User: The target is phosphoribosylformylglycinamidine synthase from bacteria, possibly just one domain of it.
Target sequence: MTSGQQTWRIEIINRDDVVDAIGDGLCDDITDLGIRGIEKARYVRLYALQGDLSEQEVDTVAAQLLADPVTQNYRYHQDGSLDAEAGQWSVEVWFRPGVTDAAGDTTMKGVRDLGISGITAAETGRGYIISGRVTKEQVDMICRRLLANDVIERYQYYIGV
Starting binder, a 73-residue minibinder: GLTPAEEAIEMLRDVIEEYLEEKGKTIAEFGSELEISEDAAVKLLYEDVKDLDGVSKKTLKRASRIVNAQANQ

A model of the two together, with the target as the first chain:
């Protein structure tokens, strides 16, 4: 379908030489749960944009609205999920349908203020890349105990290959 | 021993088997979801991880995403 309804993912992550306080704090919290195999956790800010959007428009949104050009890198794609290297876990946390996403509403306004009128929805989420000897059961416990409020949020995870 | 990539495939297989049991799906149905042949799906699940030359990395990534979607539904 080449009509106007596409979904784009934008992923925002700190540069390697910038401290990842959220990721570092998560790694400490995972250790405190007794998950001794944890080695590293990295935070990724996630945006899902829907609409009649060109790649150039998505790049403009990422570069000019969403990412801090000094401290952050960004990437975008239409593949639907946060990628992870072999052996790492990819975790995504999103609001459940019907829950107000205030940051998403702010994103919608910002995108339209850039003159990008084809956007129809924006959602925000939290991504985590978890490295180490961590089992599926342990990742699920991390999500349930540390990452997601099950009342208003949903999560998904997969092992990178 | 196994490389990290090979260990990840072994973990993925465990998750795939759980998914198929939970959803009541056959290997052939899983192959259809991945847009691969039943023979390729059988290799993905059971072939020695050092001999997976018929299974692409794209297929492995797609499988991982399918079987783990929406974990707290």
């Amino acid at each position: 379908m080449t009509s106007g309804q596409q979904t784009w993912r934008i992923e925002i992550i700190n540069r390697d030489d910038v401290v990842d306080a959220i990721g570092d704090g998560l790694c400490d919290d995972i250790t405190d749960l007794g998950i001794r195999g944890i080695e590293k956790a990295r935070y990724v800010r996630l945006y899902a944009l829907q609409g009649d959007l060109s790649e150039q428009e998505v790049d403009t949104v990422a570069a000019q609205l969403l990412a801090d050009p000094v401290t952050q890198n960004y990437r975008y794609h239409q593949d639907g999920s946060l990628d992870a290297e072999a052996g790492q876990w990819s975790v995504e946390v999103w609001f459940r349908p019907g829950v107000t996403d205030a940051a998403g509403d702010t994103t919608m306004k910002g995108v339209r203020d850039l003159g990008i009128s084809g956007i129809t929805a924006a959602e925000t989420g939290r991504g985590y890349i978890i490295s180490g000897r961590v089992t599926k059961e342990q990742v699920d416990m991390i999500c349930r105990r540390l990452l997601a409020n099950d009342v208003i949020e949903r999560y998904q995870y997969y092992i990178g290959v | 021993g196994l490389t990290p990539a090979e260990e990840a495939i072994e973990m993925l297989r465990d998750v795939i088997e759980e998914y198929l049991e939970e959803k009541g799906k056959t290997i052939a149905e899983f192959g259809s979801e991945l847009e691969i042949s039943e023979d390729a799906a059988v290799k993905l699940l059971y072939e020695d991880v050092k001999d997976l030359d018929g299974v692409s990395k794209k297929t492995l990534k797609r499988a991982s995403r399918i079987v783990n979607a929406q974990a707290n539904q």
Everything here is computational: the structures are modelled, and each outcome is a model's judgement of the interface, not a laboratory measurement. Trial 1 makes the replacement N68R, in the binder's loop after helix 4. How does it fare against the starting design, the first reference?

Reply: It ranks lower, so N68 stays. In the reference, N68 lies against Y157 and Y158 on a strand of the target. The longer, charged R68 has no position the model can settle on, so those contacts have no dependable substitute. A likely reason is that a small polar side chain fits here more easily than a long flexible one.

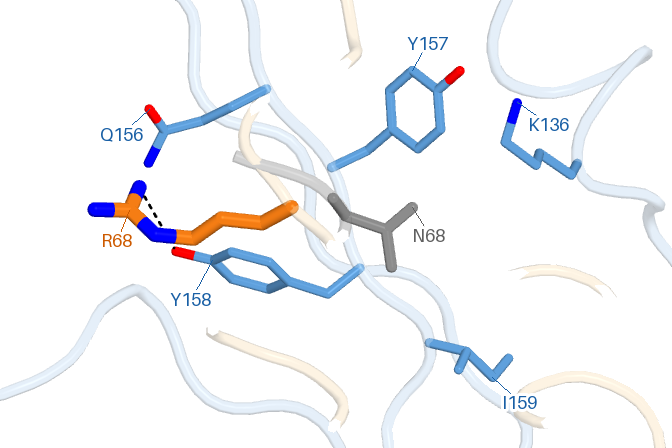
N68R in close-up, with the old side chain in gray, the new one in orange and target residues K136, Q156, Y157, Y158 and I159 in blue. Dashes in these pictures mark polar contacts in a single prediction; a bond that most other predictions lack is treated as absent in the text.

User: Trial 2 moves to helix 4 with R65M, swapping a charged side chain for a hydrophobic one. What happens?

Reply: Essentially nothing: the prediction is level with the reference, and R65 is kept. R65 hydrogen-bonds to the target's S81 and Y158, rests against both, and forms a salt bridge with D83. M65 still covers S81 and Y158 but has no charge to offer D83. The binder's A8 also loses its contact with the target's A86. Perhaps the retained packing makes up for the lost polar contacts.

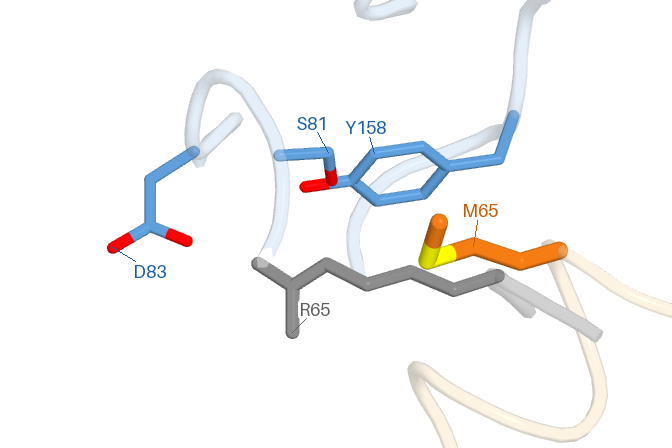
R65M in close-up, with target residues S81, D83 and Y158.

User: Trial 3 pairs Q70N + A71I, in the same loop as N68. How does the pair do?

Reply: No real change is predicted, and neither replacement is carried forward. Q70 has only a faint contact with Y155 and Q156, while N70 hydrogen-bonds to the target's R154. I71 keeps A71's packing on Y155 and Y157 and adds a backbone-to-backbone hydrogen bond with Y155. Against that, A8 loses A86 and R65 loses its hydrogen bond to Y158. Gains and losses may offset each other, but the pair can't show what either replacement does alone.

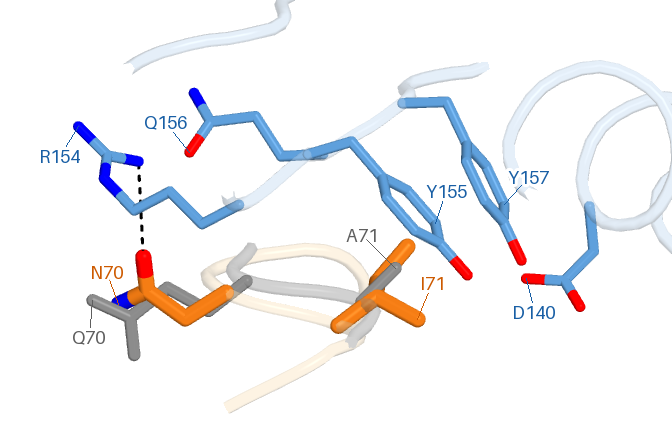
Q70N + A71I in close-up, with target residues D140, R154, Y155, Q156 and Y157.

User: Trial 4 is A8M, on helix 1. Does the larger side chain help?

Reply: It is computed to be unfavorable, so A8 remains. A8 is a small residue resting on the target's A86, in a loop. M8 is much bulkier, and the model finds no reliable placement for it. The inference is that this spot has little room for a long side chain.

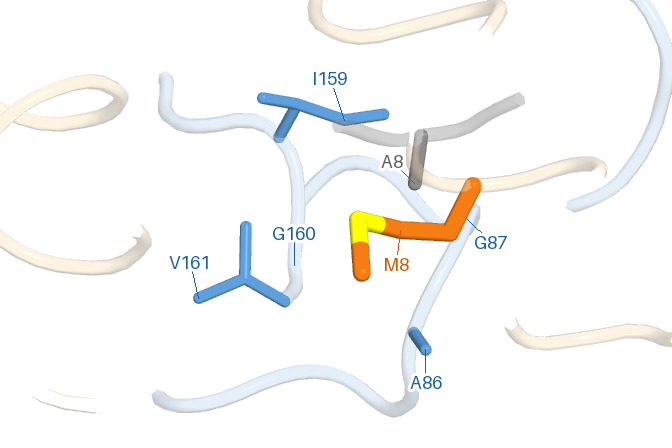
A8M in close-up, with target residues A86, G87, I159, G160 and V161.

User: Trial 5 is K61Y, on helix 4, which trades a positive charge for an aromatic ring. Where does it rank?

Reply: About level with the reference, which keeps K61. K61 makes a salt bridge with the target's D83. Y61 can't do that, and only grazes G80, S81, Y158 and V161; R65 also loses its hydrogen bond to Y158. These losses would suggest a worse result, so the contacts don't explain why the ranking holds.

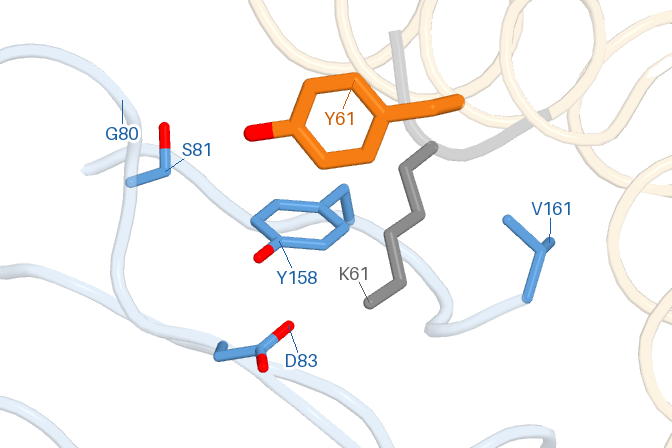
K61Y in close-up, with target residues G80, S81, D83, Y158 and V161.

User: Trial 6 combines V15I on helix 1 with A69V in the loop after helix 4. Both enlarge a hydrophobic side chain. What is the outcome?

Reply: A predicted gain, and both replacements enter the reference. The contacts hardly show why: position 15 packs on the target's K136 before and after, position 69 has only a slight contact with Q156 in both models, and A8 loses A86. Added hydrophobic bulk may help, but the two changes came together, so neither can take the credit.

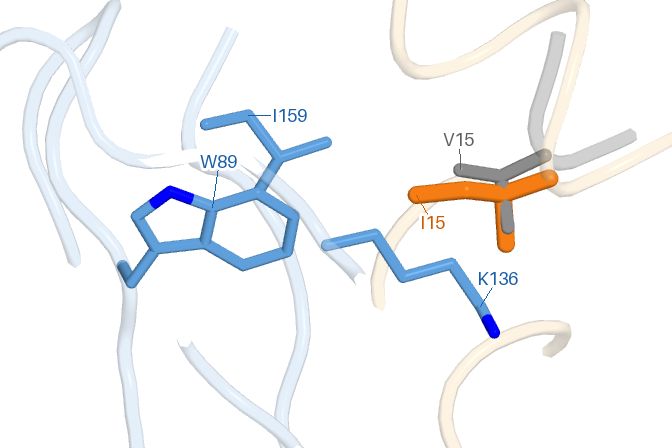
The V15I part of the trial in close-up, with target residues W89, K136 and I159.

User: Trial 7 builds on that reference with A71S, putting a small hydroxyl in the loop. How does it rank?

Reply: Far higher, and S71 joins the reference. A71 already packs on the target's Y155 and shares a backbone-to-backbone hydrogen bond with it. S71 keeps both, and its side chain adds a hydrogen bond to the backbone of Y155. Some contacts disappear: M11 leaves I159, and N72 loses its hydrogen bonds to D150 and to the backbone of E153. The large predicted gain despite these losses suggests that the added polar contact suits this strand well.

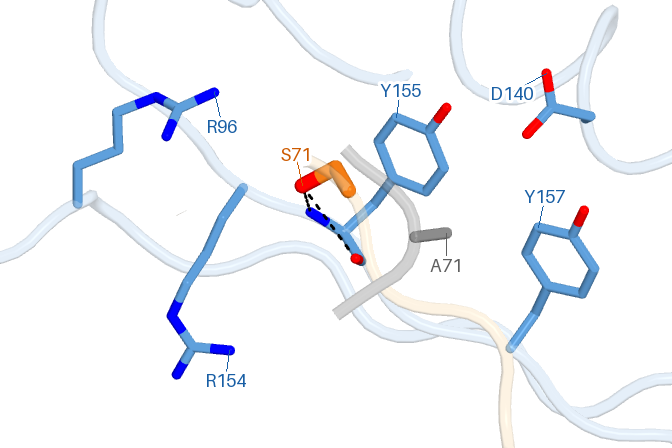
A71S in close-up, with target residues R96, D140, R154, Y155 and Y157.

User: Trial 8 returns to N68R, now with I15, V69 and S71 in place. Is the answer the same as in trial 1?

Reply: No, this time it ranks higher, and R68 is carried forward. In the current reference N68 has only weak contacts with Q156, Y157 and Y158, so there is less to give up. R68 now has a defined position and hydrogen-bonds to the target's Q156, a sensible partner for a polar side chain. The same replacement depends on its surroundings, though the trials don't show which earlier change matters.

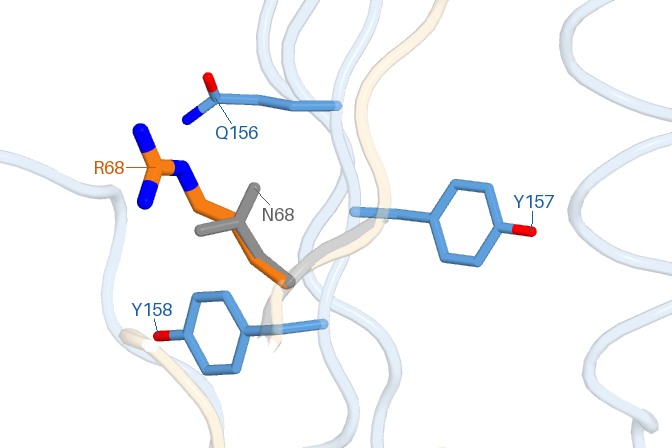
N68R in close-up, with target residues Q156, Y157 and Y158.

User: Trial 9 is V69P, next to the new R68. What does proline do?

Reply: It is a predicted loss, so V69 stays. In this reference V69 packs on the target's Y157 and shares a backbone-to-backbone hydrogen bond with it. P69 keeps both and also touches K136, while K61 regains its salt bridge with D83, R65 bonds to S81 and R68 packs on Q156. On contacts alone it should do well, so they don't account for the result. Proline's rigidity could be a hidden cost.

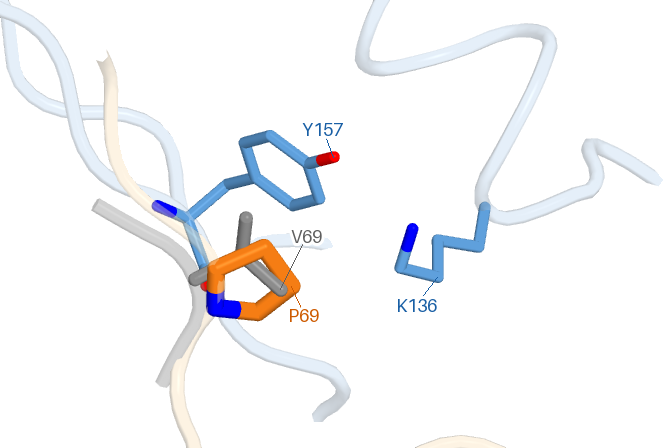
V69P in close-up, with target residues K136 and Y157.

User: Trial 10 joins I15V + V69R. One trims a hydrophobic side chain and the other introduces a positive charge. The result?

Reply: The pair ranks far lower, and the reference keeps I15 and V69. I15 packs on both W89 and K136 of the target, whereas V15 reaches only K136. R69 retains the contacts with Y157, but A8 loses I159. New contacts from R65 to S81 and from R68 to Y158 don't rescue the design. The shorter side chain's loss of W89 and a positive charge placed near K136 are both plausible causes, and the trial can't separate them.

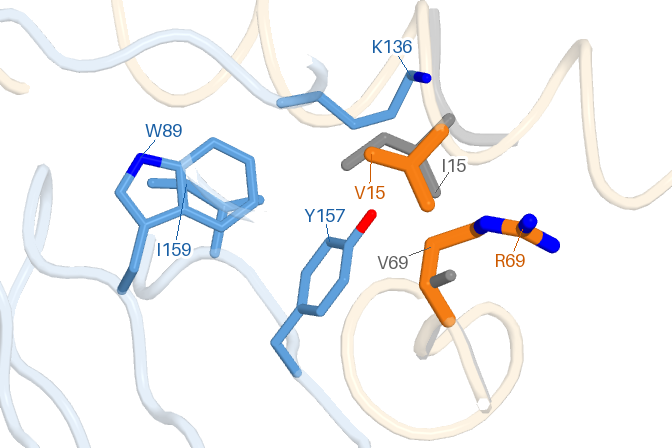
I15V + V69R in close-up, with target residues W89, K136, Y157 and I159.

User: Trial 11 is S32K, on helix 2. What does the added charge do?

Reply: It leaves the prediction about where it was, and S32 is retained. Neither S32 nor K32 has a lasting contact with the target. A position away from the interface would be expected to matter little to binding.

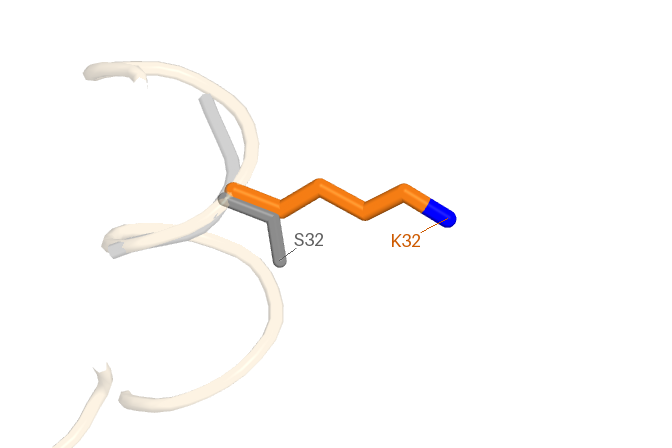
S32K in close-up, with no target residue close enough to be drawn.

User: Trial 12 is L60M, on helix 4, one hydrophobic side chain for another. Any effect?

Reply: No meaningful one, so L60 stays. L60 packs on the target's V161, and M60 touches it only lightly. The two side chains are similar in size and polarity, which may be why the weaker contact costs so little in the prediction.

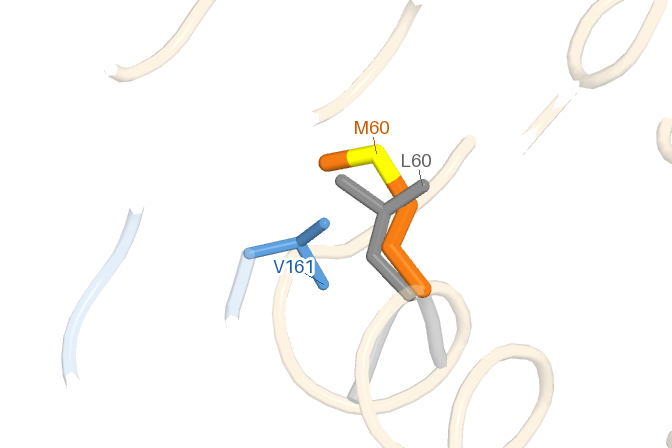
L60M in close-up, with target residue V161.

User: Trial 13 puts in two large aromatics, M11W + L60W, on helices 1 and 4. How do they rank together?

Reply: Far lower, and both are dropped. M11 packs on the target's W89; W11 leaves it and lies against T135 instead. W60 still packs on V161, and Q70 gains a contact with Q156. The added bulk probably disturbs a fit that suits smaller hydrophobic side chains, but the loss belongs to the pair, not to either tryptophan alone.

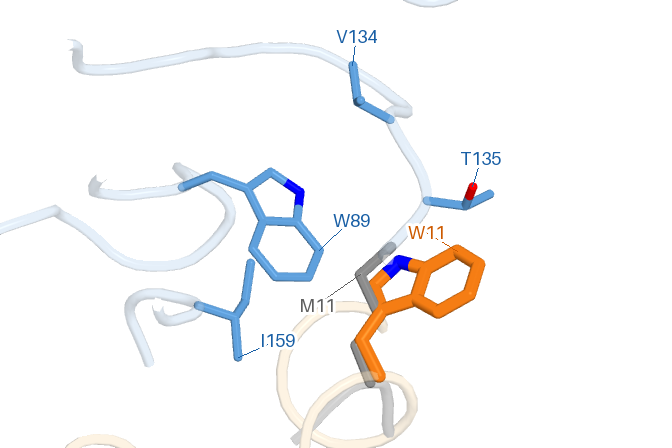
The M11W part of the trial in close-up, with target residues W89, V134, T135 and I159.

User: Trial 14 is V69I, a slightly larger hydrophobic side chain at position 69. Does it change the ranking?

Reply: Not noticeably, and V69 remains in the reference. I69 keeps the packing and the backbone-to-backbone hydrogen bond with Y157 and extends to K136, while Q70 picks up Q156. Valine and isoleucine are so alike that near-equal predictions are reasonable; the extra contacts bring no clear advantage.

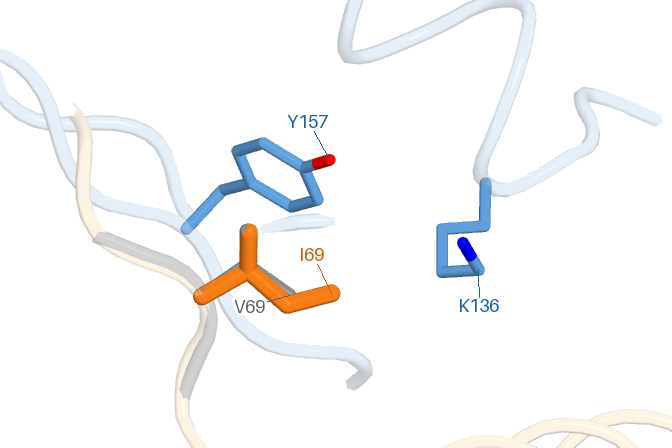
V69I in close-up, with target residues K136 and Y157.

User: Trial 15 is I9F, on helix 1. Is an aromatic ring accepted there?

Reply: The model ranks it lower, so I9 is kept. I9 packs on the target's V161, and F9 barely reaches it. The flat ring seems a poorer match for this small hydrophobic contact than the branched isoleucine.

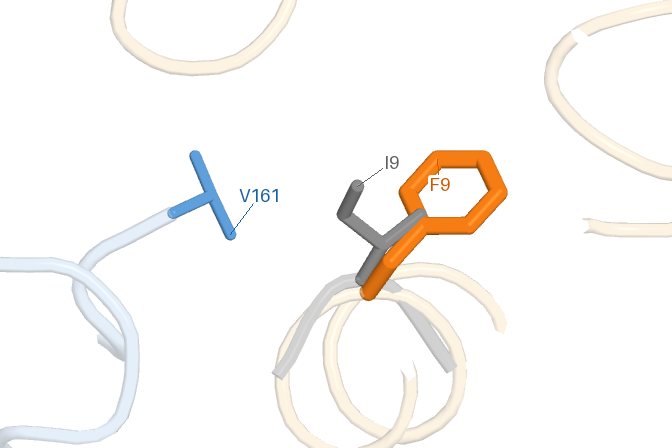
I9F in close-up, with target residue V161.

User: Trial 16 is E7S + V69E: it removes a negative charge from helix 1 and adds one in the loop. Where does that land?

Reply: Far below the reference, which keeps E7 and V69. E7 forms a salt bridge with the target's R133, and S7 has no steady contact. E69 does gain a salt bridge with K136 and keeps its contacts with Y157, but R68 gives up its hydrogen bond to Q156 and packs on Y158 instead. Losing the charge pair with R133 may contribute, though the shares of the two replacements are unknown.

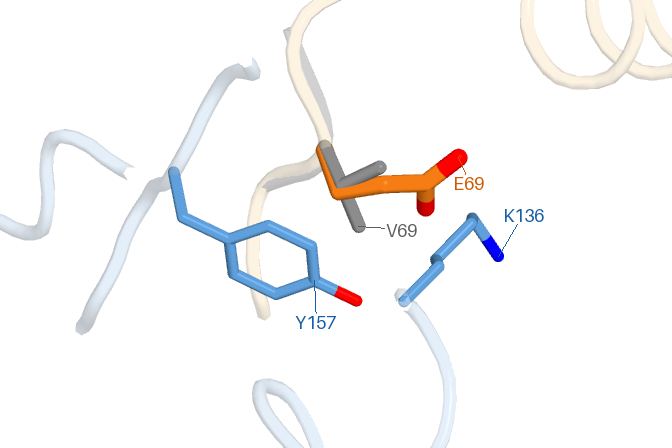
The V69E part of the trial in close-up, with target residues K136 and Y157.

User: Trial 17 is N72D, near the end of the loop. Does the negative charge matter?

Reply: Hardly at all by this prediction, and N72 stays. The binder's backbone at position 72 hydrogen-bonds to the target's R96 with either residue. Because the side chain isn't making that bond, changing it would be expected to have little effect.

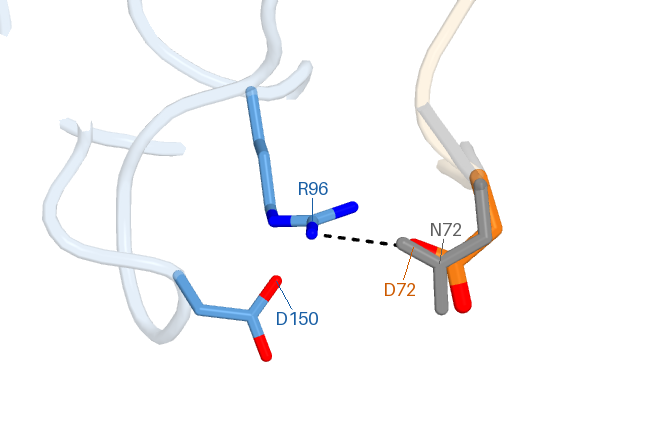
N72D in close-up, with target residues R96 and D150.

User: Trial 18 is E18Q, on helix 1, which removes a charge but keeps a polar side chain. How does it compare?

Reply: It is roughly even with the reference, so E18 remains. E18 has a salt bridge with the target's K136 but also sits near E137, which has the same charge. Q18 swaps the salt bridge for a hydrogen bond and packing on K136, and R65 gains a hydrogen bond to S81. Relief from the like charge may balance the lost salt bridge.

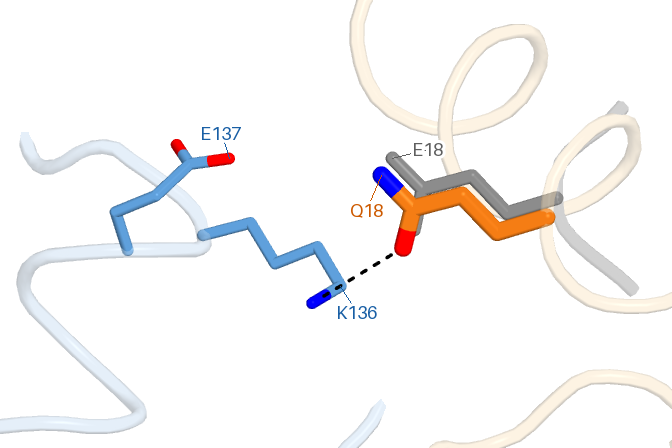
E18Q in close-up, with target residues K136 and E137.

User: Trial 19 is V69Q, a polar, uncharged side chain at position 69. What is predicted?

Reply: A loss, leaving V69 in place. Q69 preserves the packing and backbone-to-backbone hydrogen bond with Y157, touches K136 as well, and R65 bonds to S81. However, R68 loses its hydrogen bond to Q156. That loss, along with a less hydrophobic side chain against Y157, may explain the lower rank.

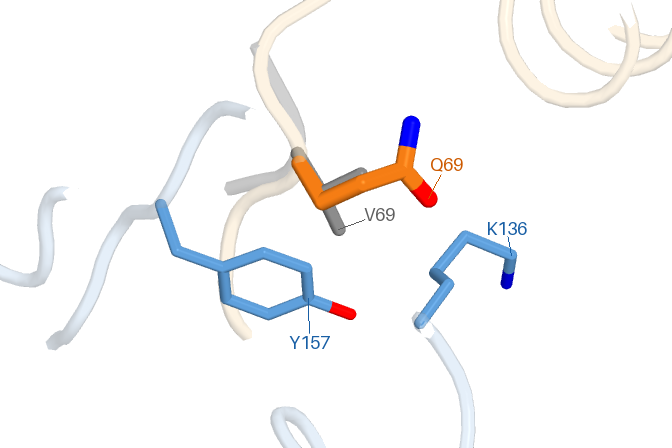
V69Q in close-up, with target residues K136 and Y157.

User: That was the last trial. Which design stands at the end?

Reply: The best is the reference from trial 8, which carries V15I + A69V + A71S + N68R and ranks far higher than the start.
Final binder sequence: GLTPAEEAIEMLRDIIEEYLEEKGKTIAEFGSELEISEDAAVKLLYEDVKDLDGVSKKTLKRASRIVRVQSNQ

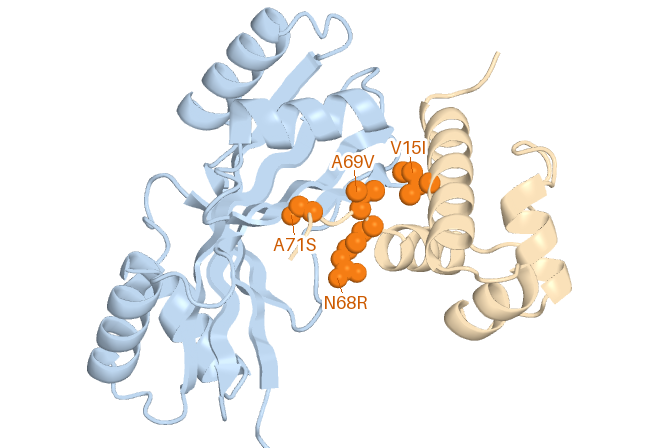
The whole final complex, with the target in pale blue, the binder in pale orange and the side chains that differ from the start as orange spheres.

User: So what does this target want from a binder?

Reply: The predictions favor two helices with modest hydrophobic side chains, followed by a loop that runs along the target's Y155 to Y157 strand.

In that loop, position 71 wants a small side chain that can hydrogen-bond to the backbone of Y155; serine gives the clearest gain. Position 69 favors valine or isoleucine against Y157. Proline and glutamine rank lower there even though they keep the main contacts, and arginine and glutamate appear only in pairs that rank far lower. Arginine at 68 can reach Q156, but only the later background favors it. At 72 the backbone makes the contact with R96, so asparagine and aspartate do equally well.

On the helices, I9, L12 and L60 cover V161, while M11 and I15 meet W89. Phenylalanine at 9 is unfavorable, methionine at 60 is tolerated, and the tryptophan pair at 11 and 60 is best avoided. Isoleucine at 15 looks preferable to valine, though both trials there also changed position 69. Position 8 should stay small.

Charges deserve a case-by-case view. E7 faces R133 and is probably worth keeping, though it was tested only alongside V69E. E18 faces K136, but glutamine serves about as well. K61 and R65 can both pair with D83, yet replacing either alone made little difference in the starting design. The broader lesson is that more contacts don't guarantee a better prediction, and a replacement that fails in one background can succeed in another.